Interviewer: Which surface of the target does this antibody Fv cover?

Designer: The target is a bacterial GIY-YIG nuclease family protein. Heavy CDR-H1 and CDR-H2 sit against its C-terminal helix, while CDR-H3 and light CDR-L1 cover strands and a neighbouring helix. All structures and binding effects here are model predictions, and experiments might show otherwise.

Interviewer: The target sequence is: MENFSKKEIKEQYKNRIVIGGVYCIKCNGNGRTWIKSTKDITGQINKLNFFVSTNSCPEPGMYSEWNQYGANSFSFTILEEIKKGETQTDREFAEDICVLYDMWMEKQQQESVEI

The starting binder is: VH: EVQLVESGGGLVQPGGSLRLSCAASGFAIYLSSMNWVRQAPGKGLEWVGEIKGVSRDTTTHYAESVKGRFTISRDDSKNSLYLQMNSLKTEDTAVYYCARFTTDVIIFGGNQPGGDPWGQGTTVTVSS VL: DIVMTQTPLSLSVTPGQPASISCKSSQSLLSEFGNTRLNWVLQKPGQSPQRLIYEASNRDSGVPDRFSGSGSGTDFTLKISRVEAEDVGVYYCMQSLEGYTFGQGTKLEIK

Predicted complex (target, then binder):
């Protein structure tokens, strides 16, 4: 097992790109959607892939559709990305994501059209 | 039913301007990447540009051939997409399509029905 | 800009025979989220374009099983196992990683 030096660890952490955003999960069986946000889109995709691989429903609110239509009826769509700034704190980034999420939720409430 | 209908095409002189419209029904255009694609007579498809997002700054991107001359906008209350074309050239002569592209779909074993709808197109002719 | 190169540019096929179209991109189409941003689009004579394949290998709804897409990275293939008369038209690959770029098109004709 190869260990990274303190300098190498600092450079990897310093240079990483953090991409959060707003996404939509859709059940194609009945068209139902769930709009959600995350500070880490890649991490959320990895979580969803894990749930699918174990045939485990990722959210309690999806249980009915999961049982009726199966995992193969679900999809994940990125609605909007936001990159974390180099000097931006985790709190400031989370606030930006909350604002973005609220904008998407307001738009969804104003529109009767499914994604 | 999902539908896109373009309008506003016509004959215009080089250096002129024209505004195309695309009316969408059956889905909300702000939820997708909305695009203009053109096809010159006897030629292939050429992407013109996109508009997407609901962030504080709506995001647009353009093909290099139209940058600075074309502007994409939308009116969410009318569910309509627009293409403002300025400083038109004879090379801009084409059928212009609007299309919804769902480019960030991540498949987790599921199917993605519904496709990427395209309109019927509207013809723009730029000639003297 | 990502350049998309198709071969062949023209294809004449006897009905019932297979067809294969190659598409190469100037850079990998694998996104940072792990999906491949390659699509296949068909424009039949006198019609608007329609998507056939998304994410390199997934058929859109209503697309017959005789169409299949494969490939990854920079090399992609569309195959039609048994060409039918209704398959005539121009086939485009399209990248959706950075903006959108179409290949030159491959015109499929029946002999």
């Amino acid at each position: 097992m190869e260990n990274f030096s303190k300098k190498e660890i600092k450079e990897q952490y310093k240079n990483r790109i953090v991409i959060g955003g707003v996404y939509c999960i859709k059940c194609n069986g009945n068209g139902r959607t769930w709009i959600k946000s995350t500070k880490d889109i890649t991490g959320q995709i990895n979580k969803l892939n894990f749930f699918v691989s174990t045939n485990s429903c990722p959210e309690p609110g999806m249980y009915s559709e999961w049982n009726q239509y199966g995992a193969n009826s679900f999809s994940f769509t990125i609605l909007e990305e936001i990159k974390k700034g180099e000097t931006q704190t985790d709190r400031e980034f989370a606030e930006d994501i909350c604002v973005l999420y609220d904008m998407w939720m307001e738009k969804q409430q104003q529109e009767s059209v499914e994604i | 039913e999902v539908q896109l209908v373009e309008s506003g095409g016509g004959l215009v002189q080089p250096g002129g301007s024209l505004r195309l419209s695309c009316a969408a029904s059956g889905f909300a255009i702000y939820l997708s990447s909305m695009n203009w694609v053109r096809q010159a007579p006897g030629k292939g498809l050429e992407w013109v540009g996109e508009i997407k997002g609901v962030s504080r700054d709506t995001t647009t991107h353009y093909a290099e051939s139209v940058k600075g001359r074309f502007t994409i906008s939308r009116d969410d209350s009318k569910n309509s997409l627009y293409l403002q074309m300025n400083s038109l050239k004879t090379e801009d002569t084409a059928v212009y399509y609007c299309a919804r592209f769902t480019t960030d779909v991540i498949i987790f074993g599921g199917n993605q029905p519904g496709g990427d709808p395209w309109g019927q197109g509207t013809t723009v002719t730029v000639s003297s | 800009d990502i350049v998309m190169t198709q071969t062949p540019l023209s294809l004449s096929v006897t009905p019932g025979q297979p067809a294969s179209i190659s598409c190469k991109s100037s850079q990998s189409l694998l996104s940072e989220f792990g999906n491949t941003r390659l699509n296949w689009v068909l424009q039949k004579p006198g019609q608007s374009p329609q998507r056939l394949i998304y994410e390199a290998s997934n058929r859109d709804s209503g697309v017959p099983d005789r169409f299949s897409g494969s490939g990854s990275g920079t090399d992609f293939t569309l195959k039609i196992s048994r060409v039918e008369a209704e398959d005539v038209g121009v086939y485009y690959c399209m990248q959706s990683l950075e903006g959108y770029t179409f290949g030159q098109g491959t015109k499929l004709e029946i002999k």

Designer: Numbering runs sequentially along each chain, not by an antibody scheme. I mark binder residues as heavy or light; unmarked residues are the target's.

Interviewer: Does heavy D57R leave the binder's affinity intact?

Designer: No, predicted affinity actually increases. Heavy Asp57, in CDR-H2, has no stable contact, whereas arginine forms a salt bridge with Glu80 and lies against Ile82, Leu100 and Met103. A long, positive side chain seems to suit this acidic and hydrophobic patch, even though heavy Ser55 loses a hydrogen bond to Glu80 and heavy Arg56 its salt bridge with Asp96. This variant becomes the current lead.

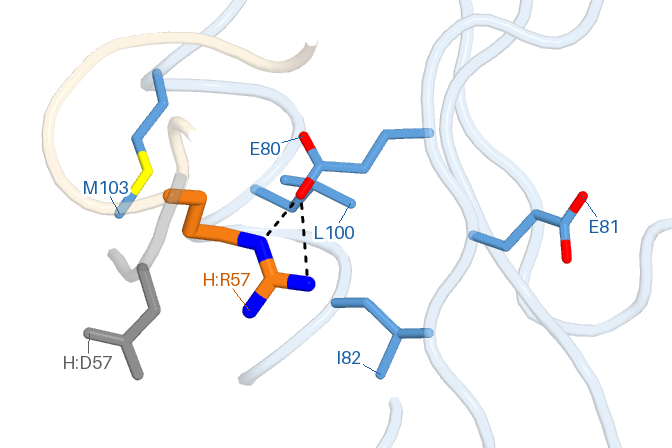
Heavy D57R, with the old side chain gray, the new one orange, and target Glu80, Ile82, Leu100 and Met103 blue. The close-ups each come from a single predicted structure, whose polar contacts are dashed; only those that persist from model to model count as bonds in the text.

Interviewer: What happens to binding when the current lead carries heavy L31A?

Designer: It probably improves, according to the model. In CDR-H1, heavy Leu31 touches Leu79, while alanine meets Trp104 and Ile115 instead. Heavy Ala28 also reaches Val113, and heavy Tyr30 reaches Ile115, so the smaller residue may let the loop settle against the target's C-terminal end. The change is kept.

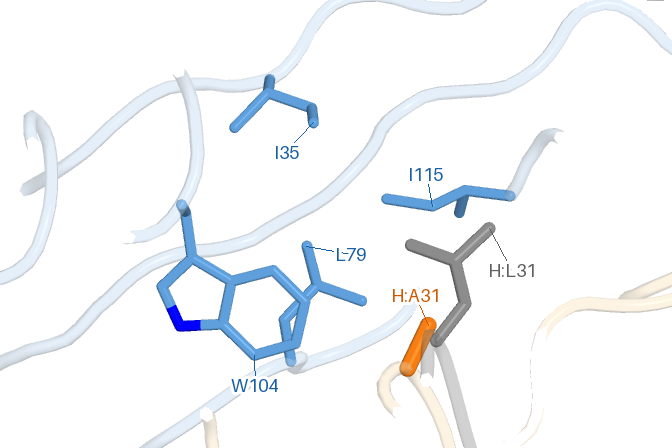
Heavy L31A beside target Leu79, Trp104 and Ile115.

Interviewer: Is heavy I106N neutral as far as binding goes?

Designer: No, it's predicted to be beneficial, and it carries forward. Neither residue at this CDR-H3 position holds a lasting contact. Nearby, heavy Thr103 loses a hydrogen bond to Ile78, heavy Ile107 leaves Asn49 and heavy Phe108 leaves Leu48. The contacts don't explain the gain.

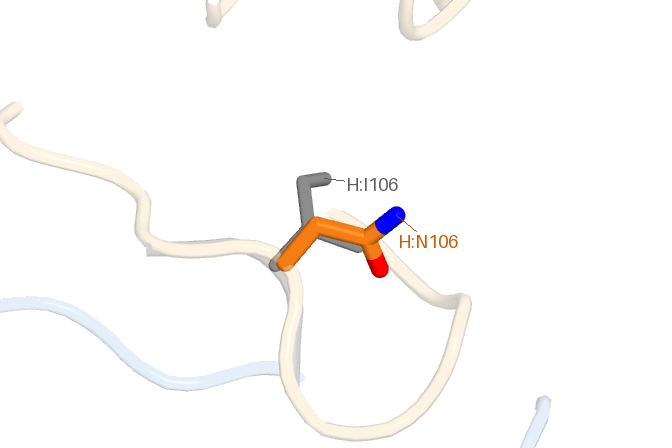
Heavy I106N, with no target residue near enough to draw.

Interviewer: Is the binder improved by heavy Y30F + heavy P113A + light F33I + light N35L?

Designer: It appears so in the predictions. Heavy Phe30 keeps the tyrosine's contacts with Trp104, Lys107, Glu111 and Ile115 and adds Val113, although heavy Ala28 loses its hold on the target's tail. Heavy Ala113 trades proline's packing against Lys26 and Asn28 for a backbone hydrogen bond to Asn28.

In CDR-L1, light Ile33 retains Ile19 and Ile41, gives up Ile45, Ile78 and Glu81, and bonds through its backbone to Thr42. Light Leu35 grazes Ile78, and light Glu32 gains a salt bridge with Lys83. No single change can take the credit, and all four enter the current lead.

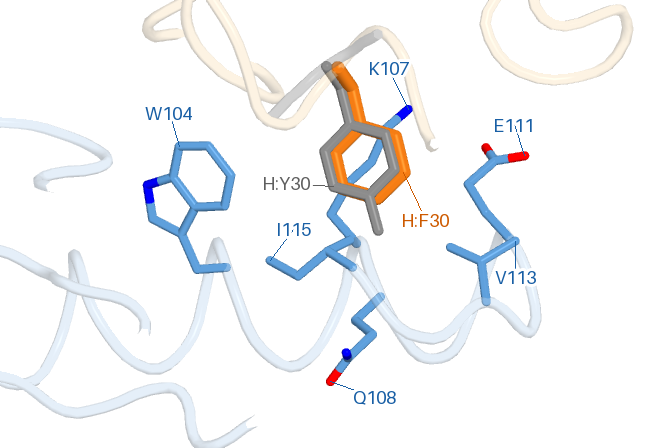
Heavy Y30F beside target Trp104, Lys107, Glu111, Val113 and Ile115.

Interviewer: Is binding enhanced by the heavy V54I variant?

Designer: No, computed binding is essentially unaltered. Both side chains rest against Met103, Trp104 and Lys107 from CDR-H2. Valine apparently covers this part of the helix well enough, and it stays.

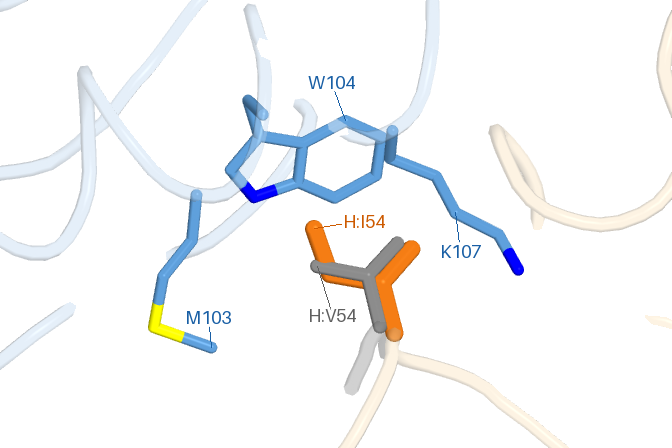
Heavy V54I beside target Met103, Trp104 and Lys107.

Interviewer: Would one anticipate heavy D104E binding less well than the current lead?

Designer: No, comparable binding is predicted. Heavy Asp104, in CDR-H3, hydrogen-bonds to Thr77, whereas the longer glutamate simply leans on it. The exchange seems about even, and the current lead stands.

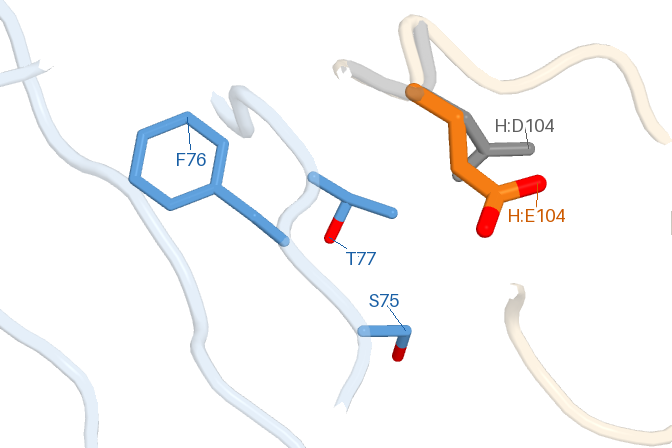
Heavy D104E beside target Ser75, Phe76 and Thr77.

Interviewer: Does light E32L leave affinity intact?

Designer: Yes, modelled affinity is intact. Leucine preserves the glutamate's packing against Ile17 and Ile19 but cannot form its salt bridge with Lys83. The bridge from light Arg37 to Glu81 goes too. These charge pairs may add little overall, or hydrophobic packing may compensate. The change is not adopted.

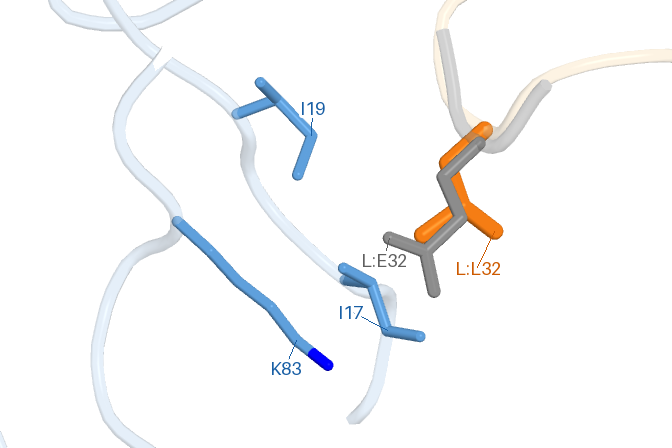
Light E32L beside target Ile17, Ile19 and Lys83.

Interviewer: What happens to binding with heavy D104F?

Designer: Predicted binding probably stays level. The ring replaces the hydrogen bond to Thr77 with packing. Since aspartate, glutamate and phenylalanine fare alike, neither that bond nor the negative charge looks essential. Heavy Asp104 remains.

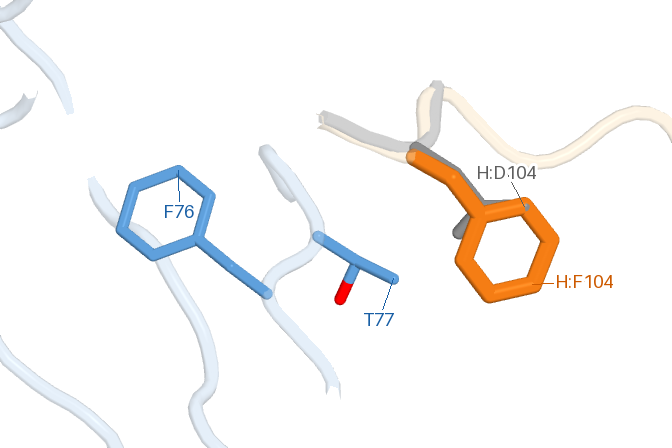
Heavy D104F beside target Phe76 and Thr77.

Interviewer: Is heavy F30T + heavy I107H + heavy F108Q + heavy Q112T a neutral combination?

Designer: No, it's predicted to be severely detrimental. In CDR-H3, heavy Phe108 nestles among Ile25, Val52, Pro58, Trp66, Phe74, Ser75 and Phe76, while glutamine only brushes Val52 and Asn72. Heavy His107 touches Val52 and bonds to the Phe74 backbone, but abandons isoleucine's contacts with Ile45, Leu48 and Phe76.

Heavy Thr30 keeps Lys107 and hydrogen-bonds to Glu111, yet loses Trp104, Val113 and Ile115. Heavy Thr112 lacks glutamine's bond to Thr77. The likely cause is lost hydrophobic packing that the new polar bonds cannot replace, though each change's share is unknown. None is kept.

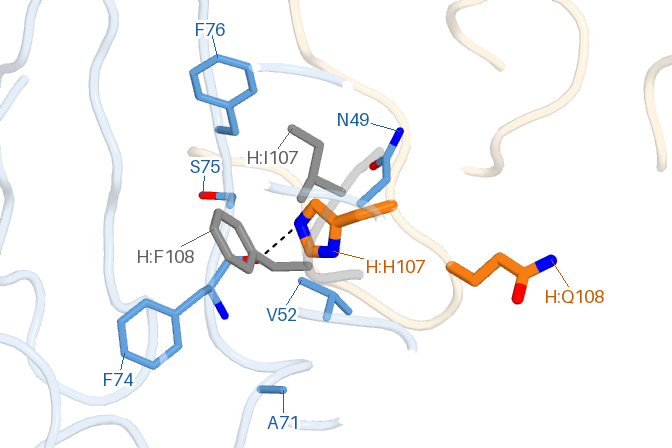
Heavy F108Q + heavy I107H, with the old binder laid onto the new pose, near target Asn49, Val52, Phe74 and Phe76.

Interviewer: Is the binder improved by heavy F30Y + heavy R57G + heavy V105Y + heavy Q112K?

Designer: It appears not; computed binding worsens sharply. Glycine removes heavy Arg57's salt bridge with Glu80 and its packing against Leu100 and Met103. In CDR-H3, heavy Tyr105 keeps valine's contacts with Ile45 and Phe76 but loses Ile78, and heavy Lys112 loses the bond to Thr77. Heavy Tyr30 no longer reaches Val113. Arginine helps when introduced alone, so its removal plausibly contributes, but this variant cannot separate the effects. The current lead is unchanged.

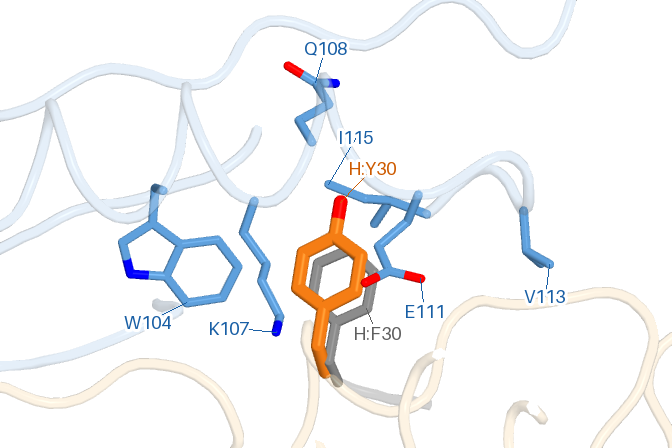
Heavy F30Y beside target Trp104, Lys107, Glu111 and Val113.

Interviewer: Does heavy I107V enhance binding?

Designer: No, it's essentially unaltered in the model. Valine still meets Ile45, Leu48 and Phe76, suggesting that a slightly smaller hydrophobic residue suffices. Elsewhere, CDR-H3 loses Pro58 and its backbone bonds to Asn72 and Phe74, while heavy Gln112 picks up Asn28 and Ser73. Isoleucine stays.

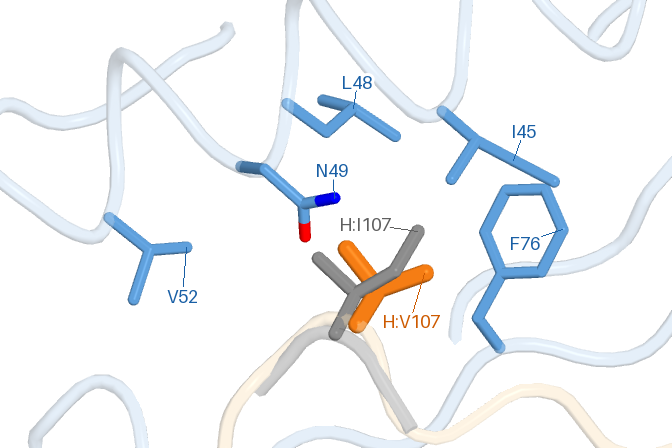
Heavy I107V beside target Ile45, Leu48 and Phe76.

Interviewer: Would one expect weaker binding from heavy T103I than from the current lead?

Designer: No, similar binding is expected. Either residue at this CDR-H3 position lies against Ile78 and pairs with it backbone to backbone, which needs no side-chain hydroxyl. The loop's Pro58 contact and backbone bonds to Asn72 and Phe74 again disappear without evident cost. Threonine is retained.

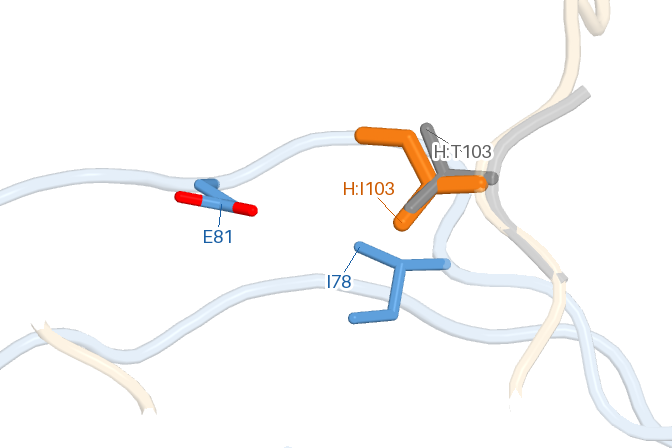
Heavy T103I beside target Ile78 and Glu81.

Interviewer: Is affinity left intact by heavy S55D?

Designer: Yes, predicted affinity holds. Heavy Ser55, in CDR-H2, only skims Met103, while aspartate makes a salt bridge with Lys107. That lysine already pairs with heavy Asp76 of the framework, which may be why another acid adds little. Serine stays.

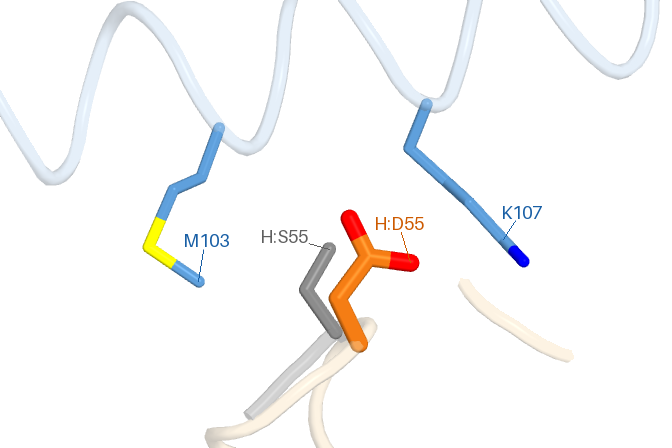
Heavy S55D beside target Met103 and Lys107.

Interviewer: What happens when the binder carries heavy F30Y + heavy V105F + heavy A113L + light L35S?

Designer: Binding probably deteriorates, by the model's estimate. Heavy Tyr30 loses Val113, heavy Leu113 lacks alanine's backbone bond to Asn28, and light Ser35 gives up a faint contact with Ile78. Heavy Phe105 retains valine's partners. Heavy Val54 also leaves Met103, although heavy Ala28 regains the target's tail. Small losses may add up, but none is isolated. The variant is set aside.

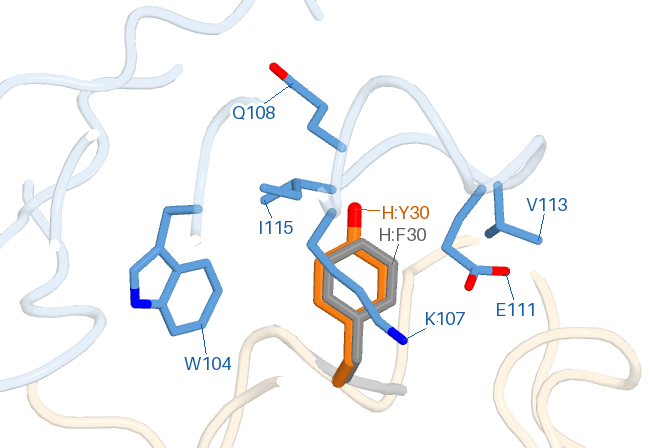
Heavy F30Y beside target Trp104, Lys107, Val113 and Ile115.

Interviewer: Which design ranks best overall?

Designer: The one carrying heavy Y30F + L31A + D57R + I106N + P113A and light F33I + N35L. It is predicted to bind far better than the start, with a confidently modelled interface.

Its sequence is: VH: EVQLVESGGGLVQPGGSLRLSCAASGFAIFASSMNWVRQAPGKGLEWVGEIKGVSRRTTTHYAESVKGRFTISRDDSKNSLYLQMNSLKTEDTAVYYCARFTTDVNIFGGNQAGGDPWGQGTTVTVSS VL: DIVMTQTPLSLSVTPGQPASISCKSSQSLLSEIGLTRLNWVLQKPGQSPQRLIYEASNRDSGVPDRFSGSGSGTDFTLKISRVEAEDVGVYYCMQSLEGYTFGQGTKLEIK

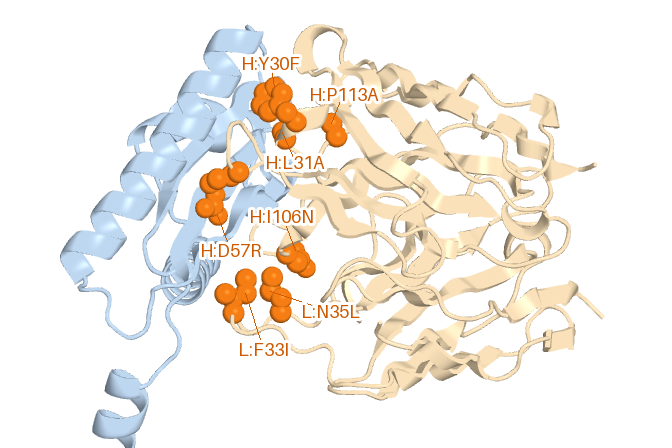
The final complex, with the target pale blue, the binder pale orange, and side chains that differ from the start as orange spheres.

Interviewer: What does this target want from a binder?

Designer: The predictions favor a CDR-H3 that pairs its backbone with the strand bearing Phe76 and Ile78 and supplies hydrophobic side chains: aromatic heavy Phe108, heavy Val105, and isoleucine or valine at heavy 107. Along the C-terminal helix, they favor heavy Phe30, a small residue at heavy 31, a branched hydrophobic one at heavy 54, and heavy Arg57, which combines packing with a bridge to Glu80. Light Ile33 covers Ile19 and Ile41. Asparagine outranks isoleucine at heavy 106, for unclear reasons.

Heavy 55, 103 and 104 and light 32 tolerate the replacements tried, and an extra salt bridge is no guarantee of a gain. Judging from combined changes, the predictions argue against making the hydrophobic anchors polar or stripping away heavy Arg57.